Researcher: The target is an addiction module toxin of the RelE/StbE family, from Pseudomonadota.

Target sequence: MKLVWSRFALSDRDSIFSYIEAENPRAAVHVDEQIANAARRLLDFPDSGRPGRVAGTRELVIPRTSYVAAYLVDGDTVRILRVLHGAQMWPDEVTNDD

Starting antibody Fv, with heavy (HC) and light (LC) chains each numbered sequentially: VH: QVQLLESGGKLVKPGGSLRLSCAASGFTFSSYPMIWIRQAPGKGLEWISYITGTLGITIYADSLMGRFTISRDNAKNSLYLQMNSLRTEDTAVYYCARESIVFGSSGLPQLITDHWGQGTLVTVSS VL: DIVMTQSPLSLPVTPGEPASISCRSSQSLLNPYVVSLLEWYLQKPGQSPQLLIYLGSNRASGVPDRFSGSGSGTDFTLKISRVEAEDAGVYYCMQSLDNKPTFGGGTKVEIK

Predicted starting complex, target first:
Amino acid sequence: MKLVWSRFALSDRDSIFSYIEAENPRAAVHVDEQIANAARRLLDFPDSGRPGRVAGTRELVIPRTSYVAAYLVDGDTVRILRVLHGAQMWPDEVTNDD
Amino acid sequence: QVQLLESGGKLVKPGGSLRLSCAASGFTFSSYPMIWIRQAPGKGLEWISYITGTLGITIYADSLMGRFTISRDNAKNSLYLQMNSLRTEDTAVYYCARESIVFGSSGLPQLITDHWGQGTLVTVSS
Amino acid sequence: DIVMTQSPLSLPVTPGEPASISCRSSQSLLNPYVVSLLEWYLQKPGQSPQLLIYLGSNRASGVPDRFSGSGSGTDFTLKISRVEAEDAGVYYCMQSLDNKPTFGGGTKVEIK
Repeated sequence: MKLVWSRFALSDRDSIFSYIEAENPRAAVHVDEQIANAARRLLDFPDSGRPGRVAGTRELVIPRTSYVAAYLVDGDTVRILRVLHGAQMWPDEVTNDD
Repeated sequence: QVQLLESGGKLVKPGGSLRLSCAASGFTFSSYPMIWIRQAPGKGLEWISYITGTLGITIYADSLMGRFTISRDNAKNSLYLQMNSLRTEDTAVYYCARESIVFGSSGLPQLITDHWGQGTLVTVSS
Repeated sequence: DIVMTQSPLSLPVTPGEPASISCRSSQSLLNPYVVSLLEWYLQKPGQSPQLLIYLGSNRASGVPDRFSGSGSGTDFTLKISRVEAEDAGVYYCMQSLDNKPTFGGGTKVEIK
């Protein structure tokens, strides 16, 4: 299994880091390490995330943070699509009526 | 006013090394991802590499075969491209460029390439 | 790699007339987490590229309203409603959906 970060997910990590760093630089490092470590564990446990809000994706709650990694598995590759705050409005939310 | 200025392009023999620089001004450099793009004479554009703003995480085009290294020094507002084992096919104008965050209709941040430097010419020839 | 195919390669245009440039991707540029990531650039003679259109259809700052982008999925079009002399140059489309952005081969717009 290979871990690939989309450009967007890397930008998400940077934005999260900068946001936290403004108030607490040590916490910013810790949160980014948690994000990276959680993503690496998907190499051993690619199905550990739940089915994502977007069809064909999965979501991994990042432990001890409010962040969620959206990802997919394509052959032997785990691709991290986005890292978003759990309370954020997600695109193309699927209504349960449909 | 956003400005990006590349420098360091020159004539180099095959197998040589060269370091390109890109000086940034008019924006908070550390907040923006940066990229290198090249254009061989009379040819189209080829993306080379990407680096995130604060964390410095990098992505490279496979065609480089590990010969190029992107880096940045946020304290100096500078982006770099270290080029090793240069080949004649690396002859090109090299541009640095900035990626910016825009918001689509979903409200999620998106990345676009919004500003380019003027370019610096690298010639690899015997 | 996502292959970007532009047509035509060369487009001679009379000033004041419309122009249309096509760009086709080898796979869909739609992503639920990211809108259609297609950008259009103009490289004027002797200059670096400049951004014209982003996210398929949004004009970049300072770009005149005679430029418009349309399309989605795999087929995209850049239109210039009334070509002016300053519009001469090479137009490139670029997909930025993948981690390795790729450019079309370019369309040279020449003013007759």

Modeller: All structures and binding effects here are computed, not measured.

Researcher: What happens with HC Gln110 to Arg plus LC Val34 to Ile? Gln110 grazes target Phe8 and Arg82, and Val34 rests on Phe8.

Modeller: The pair is predicted to diminish binding sharply, leaving no reliable pose. Repulsion from target Arg82 or crowding at Phe8 could be responsible.

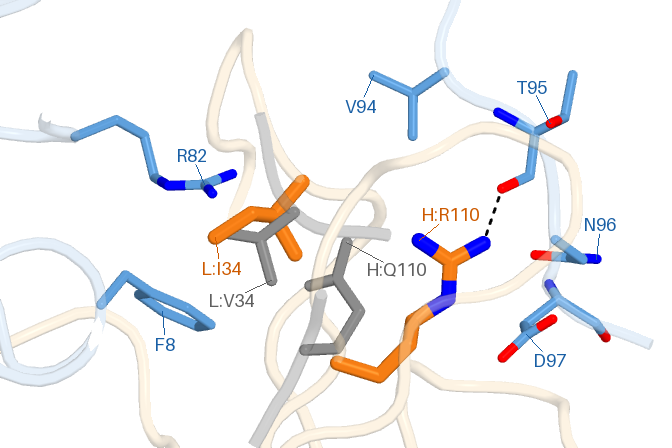
HC Gln110 to Arg and LC Val34 to Ile near target Phe8 and Arg82, with old side chains gray, new ones orange and target residues blue. Throughout, dashed lines are the polar contacts of just the one model drawn; the text follows the consensus of the predictions, so the two can differ.

Researcher: And HC Leu55 to Pro with HC Leu111 to Asn? In CDR-H2, Leu55 contacts target Arg13, Asp14 and Phe17, hydrogen-bonding to Asp14 through its backbone. In CDR-H3, Leu111 covers target Arg7, Phe8 and Ser11.

Modeller: A large predicted loss, with no dependable placement. Proline lacks a backbone NH and asparagine is polar, so either might disrupt the grip on this target helix.

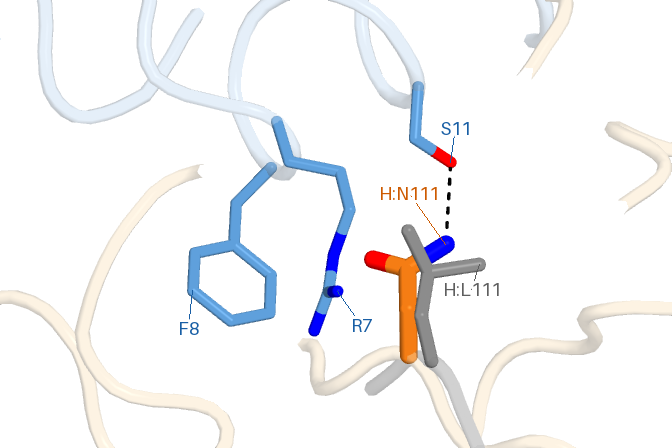
HC Leu111 to Asn beside target Arg7, Phe8 and Ser11.

Researcher: What about HC Leu111 to Phe, at that same patch, with LC Tyr33 to Thr? Tyr33, in CDR-L1, contacts target Val54, Thr57, Ala70, Leu81, Arg82, Trp90 and Pro91.

Modeller: This is expected to be a far weaker binder, and its pose is uncertain. Threonine probably cannot fill the ring's space, though phenylalanine may also fit poorly.

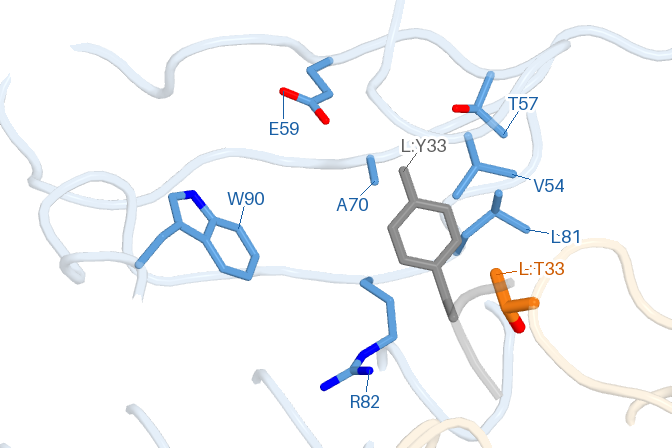
LC Tyr33 to Thr among target Val54, Thr57, Leu81, Arg82 and Trp90.

Researcher: Next is HC Tyr50 to Asp with LC Pro101 to Val. Tyr50 lies against target Arg7, which Pro101 only brushes.

Modeller: Predicted binding falls steeply, and no convincing complex forms. An acid may not replace aromatic packing on arginine, or losing proline may reshape CDR-L3.

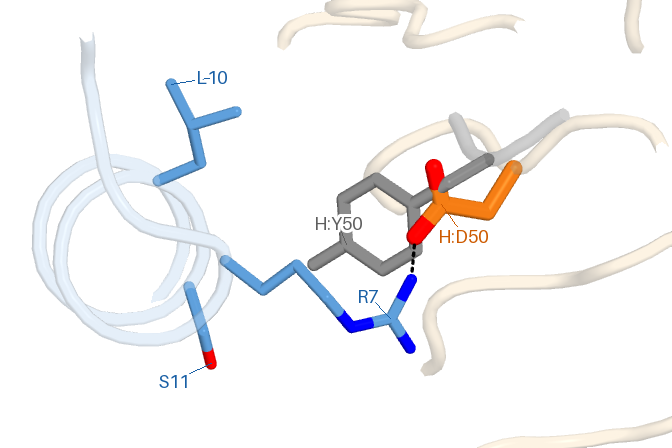
HC Tyr50 to Asp near target Arg7, Leu10 and Ser11.

Researcher: How does LC Pro32 to Arg fare alone? The proline sits against target Val54.

Modeller: It brings a large predicted loss and no trustworthy pose. A long, charged side chain plausibly suits this nonpolar contact badly, and proline may help shape the loop.

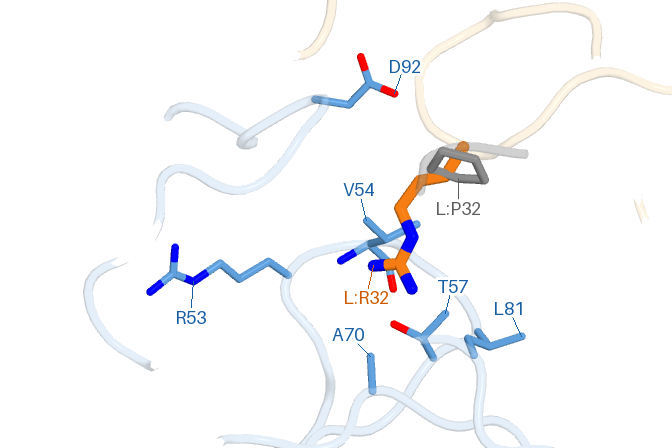
LC Pro32 to Arg, overlaid on the earlier pose, near target Arg53, Val54 and Thr57.

Researcher: And HC Leu111 to Val alone, against target Arg7, Phe8 and Ser11?

Modeller: Even this conservative mutation is predicted to diminish binding greatly, with the pose unresolved. Valine is shorter and branches earlier, so leucine's shape seems to matter beyond its hydrophobicity.

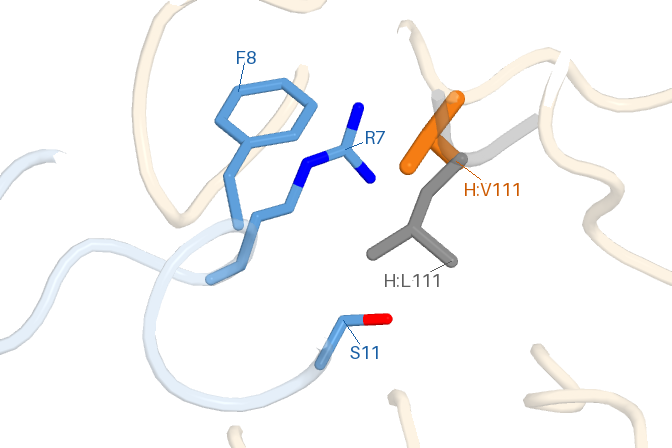
HC Leu111 to Val beside target Arg7, Phe8 and Ser11.

Researcher: What of HC Glu99 to Ser with LC Val34 to Thr? Glu99 forms a salt bridge with target Arg7, and Val34 touches Phe8.

Modeller: Predicted binding is essentially unchanged, so the starting design remains the current lead. Neither new residue keeps a steady contact. The pose shifts, with HC Leu108 reaching target Trp90 and LC Pro32 reaching Thr57, which may offset the contacts lost.

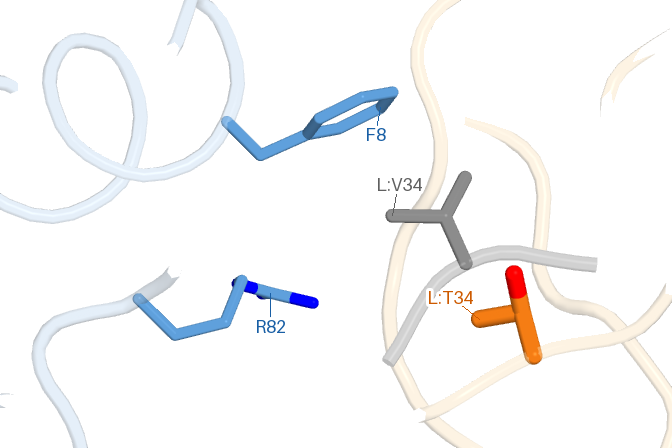
LC Val34 to Thr near target Phe8 and Arg82.

Researcher: What does HC Leu55 to Tyr do where leucine meets target Arg13, Asp14 and Phe17?

Modeller: The design is expected to be a much weaker binder, without a credible pose. The larger ring may not fit against the helix.

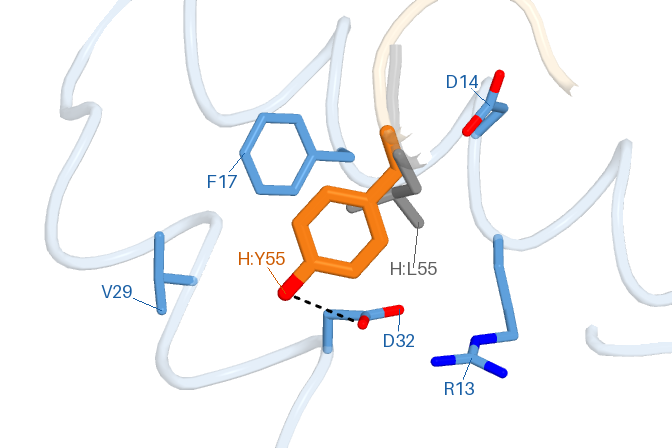
HC Leu55 to Tyr near target Arg13, Asp14 and Phe17.

Researcher: And HC Ile57 to Leu? The isoleucine packs against target Leu10.

Modeller: That is predicted to boost binding, and it becomes the current lead. Leu57 keeps target Leu10 and adds Arg13, although LC Tyr33 loses target Pro91. Branching farther from the backbone probably lets leucine span both helix residues.

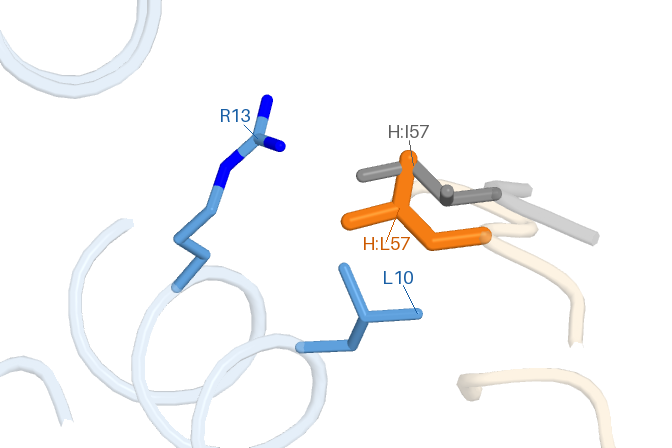
HC Ile57 to Leu against target Leu10 and Arg13.

Researcher: On that lead, what about HC Thr52 to Arg? Threonine contacts target Leu10 and Asp14 and hydrogen-bonds to the latter.

Modeller: The predicted loss is large, with no reliable pose. Arginine could pair with aspartate in principle, but is probably too bulky here.

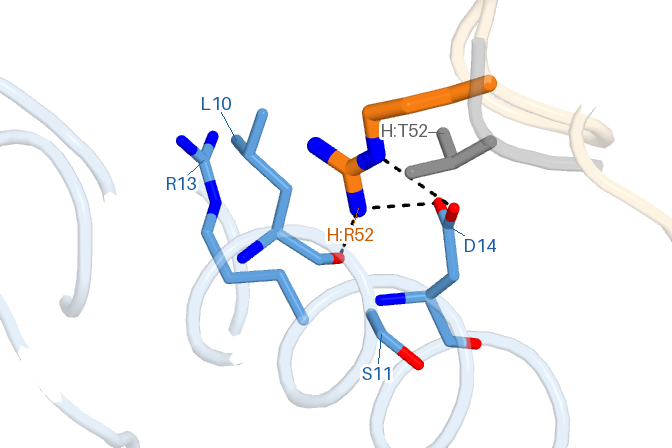
HC Thr52 to Arg near target Leu10, Arg13 and Asp14.

Researcher: And HC Thr52 to Ser, at those same contacts?

Modeller: It is expected to be a weaker binder. Serine keeps the hydrogen bond to target Asp14 but loses Leu10, which HC Tyr50 now touches. Threonine's methyl group apparently supplies useful packing.

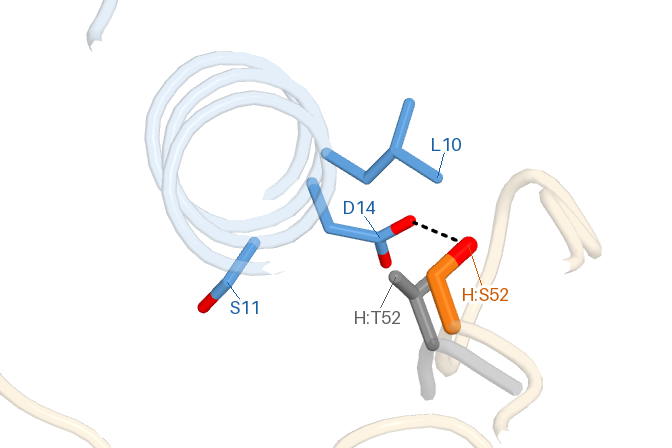
HC Thr52 to Ser beside target Leu10, Ser11 and Asp14.

Researcher: Consider HC Tyr50 to Arg with HC Leu111 to Met. Tyr50 packs against target Arg7 and hydrogen-bonds to its backbone, while Leu111 spans Arg7, Phe8 and Ser11.

Modeller: Together they are predicted to diminish binding heavily. In a shifted pose, Arg50 hydrogen-bonds to target Ser11 but brings positive charge close to Arg7, and Met111 retains only Phe8. Repulsion and thinner packing may both contribute.

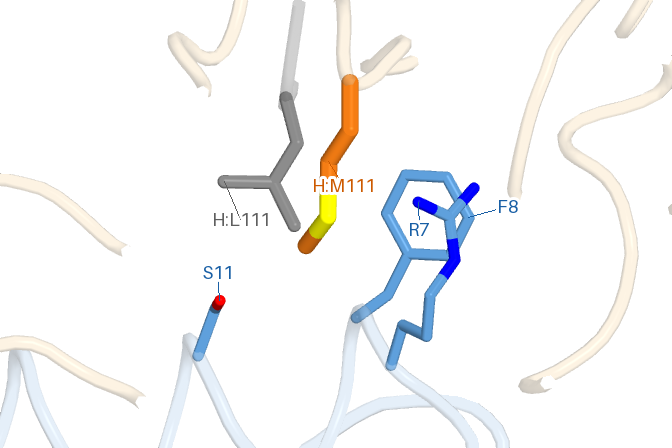
HC Leu111 to Met beside target Arg7, Phe8 and Ser11.

Researcher: What about HC Gly53 to Phe with LC Pro32 to Asn? Gly53 scarcely reaches target Asp14, and Pro32 rests on target Val54.

Modeller: Another large predicted loss, with the placement uncertain. A hydrophobic ring offers aspartate little, and removing proline may loosen CDR-L1, but the effects cannot be separated.

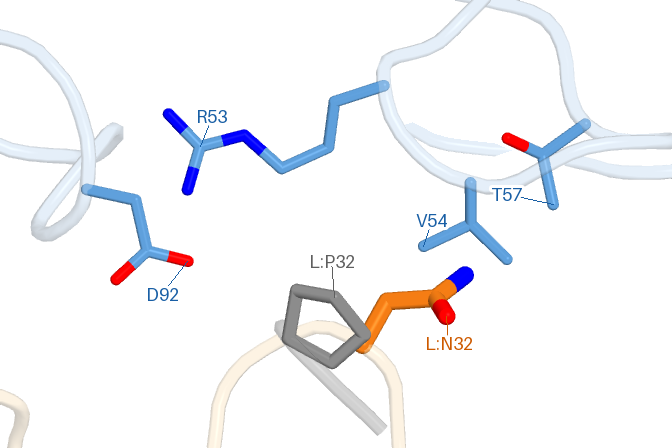
LC Pro32 to Asn, overlaid on the earlier pose, near target Arg53, Val54 and Thr57.

Researcher: And HC Gly53 to Arg, again by target Asp14, with LC Leu37 to Ile? Leu37 contacts target Phe8.

Modeller: This gives a predicted gain, and both mutations enter the current lead. Arg53 forms a salt bridge with target Asp14, while Ile37 has no steady contact here. HC Leu55 loses target Arg13, and LC Asn99 loses a hydrogen bond to target Trp5. The salt bridge is a plausible cause, though neither mutation appears alone.

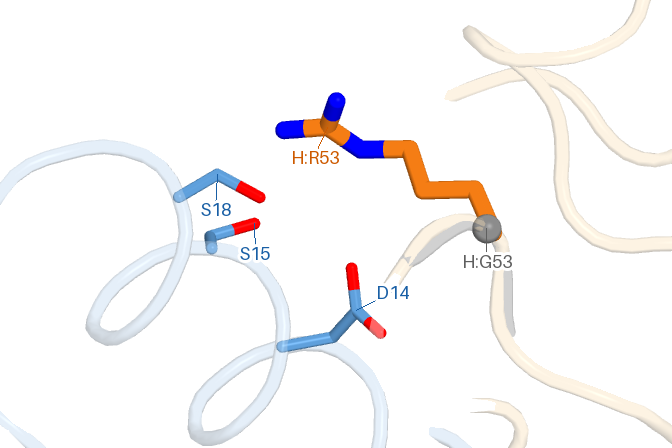
HC Gly53 to Arg near target Asp14, Ser15 and Ser18.

Researcher: Next, LC Pro32 to Asp with LC Ser96 to Asp. Pro32 meets target Val54, and Ser96 skims target Arg7 and Phe8.

Modeller: The combination is predicted to diminish binding. Yet Asp32 still touches target Val54, Asp96 forms a salt bridge with Arg7, and LC Tyr33 adds packing. The contacts don't explain the loss, though burying charge or giving up proline might.

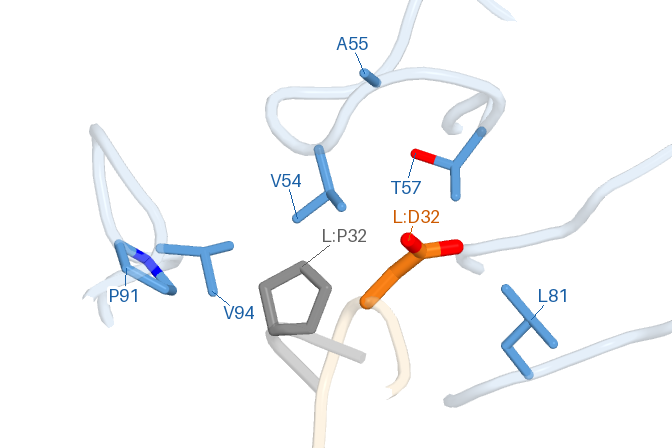
LC Pro32 to Asp near target Val54, Thr57 and Leu81.

Researcher: How about HC Gln110 to Tyr with LC Asn99 to Glu? Gln110 hardly touches target Phe8 and Arg82, and Asn99, in CDR-L3, hydrogen-bonds to target Arg79.

Modeller: This is expected to be a stronger binder and becomes the current lead. Tyr110 packs against target Phe8 and Asp92, hydrogen-bonding to Asp92. Glu99 contacts target Val4 and forms a salt bridge with Arg79, both on strands. HC Ser105 also gains hydrogen bonds to target Asp92 and Glu93. Either mutation could help, since one adds aromatic surface and the other a complementary charge.

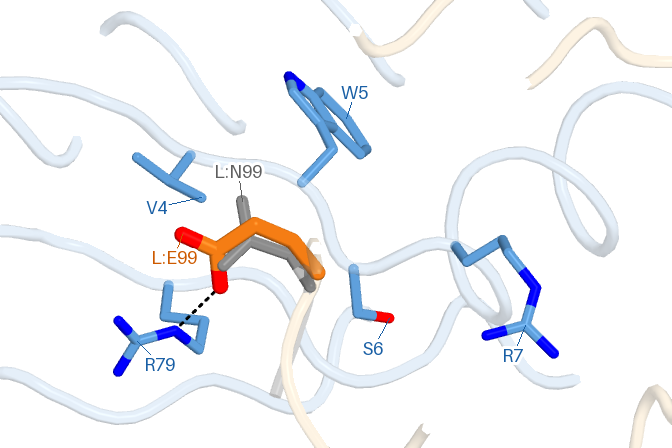
LC Asn99 to Glu near target Val4 and Arg79.

Researcher: What about HC Arg53 to Gly with LC Tyr33 to Phe? Arg53 pairs with target Asp14. Tyr33 now contacts target Phe8, Arg82 and Trp90 and hydrogen-bonds to the Leu81 backbone.

Modeller: A large predicted loss follows. The salt bridge and the Leu81 hydrogen bond both disappear. Phe33 packs against target Val54, Ala70, Leu81 and Arg82 instead, and HC Ser106 lets go of target Met89. Both missing polar contacts may matter.

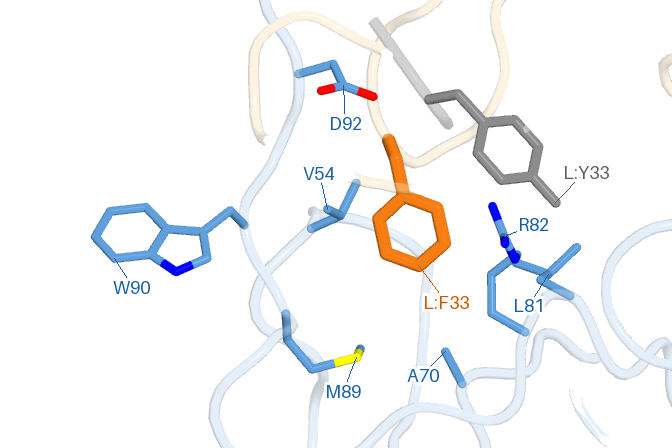
LC Tyr33 to Phe among target Val54, Ala70, Leu81 and Arg82.

Researcher: Which design is best overall?

Modeller: The one combining HC Gly53 to Arg, Ile57 to Leu and Gln110 to Tyr with LC Leu37 to Ile and Asn99 to Glu. It is expected to be a far stronger binder than the start, with a confidently modelled interface.

Its sequence is: VH: QVQLLESGGKLVKPGGSLRLSCAASGFTFSSYPMIWIRQAPGKGLEWISYITRTLGLTIYADSLMGRFTISRDNAKNSLYLQMNSLRTEDTAVYYCARESIVFGSSGLPYLITDHWGQGTLVTVSS VL: DIVMTQSPLSLPVTPGEPASISCRSSQSLLNPYVVSILEWYLQKPGQSPQLLIYLGSNRASGVPDRFSGSGSGTDFTLKISRVEAEDAGVYYCMQSLDEKPTFGGGTKVEIK

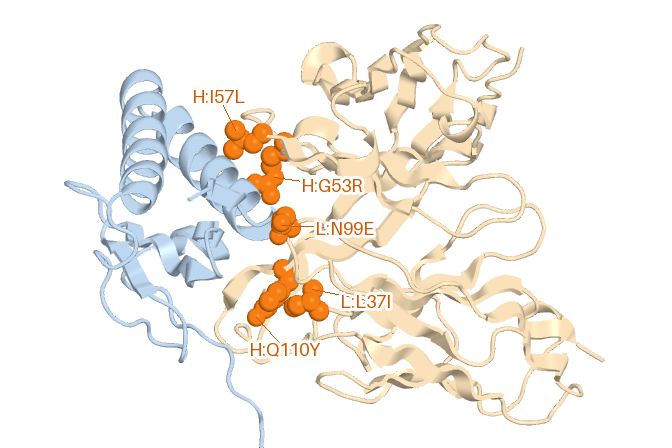
The final complex, with the target pale blue, the binder pale orange and side chains differing from the start as orange spheres.

Researcher: So what does this target want from a binder?

Modeller: The predictions favor close packing along the target helix from Arg7 to Ser18. That means leucines at HC 55, 57 and 111, threonine at HC 52 and, less certainly, tyrosine at HC 50. They also favor LC Pro32 against target Val54, and probably LC Tyr33 against target Arg82 and Trp90.

On evidence from paired mutations, they favor HC Arg53 facing target Asp14, LC Glu99 facing target Arg79, and HC Tyr110 bridging target Phe8 and Asp92.

They disfavor enlarging HC 52 or 55, trimming HC 52 or 111, replacing LC Pro32 with arginine, and possibly placing positive charge beside target Arg7. A salt bridge alone does not guarantee a predicted gain, so the side chain must also fit its site.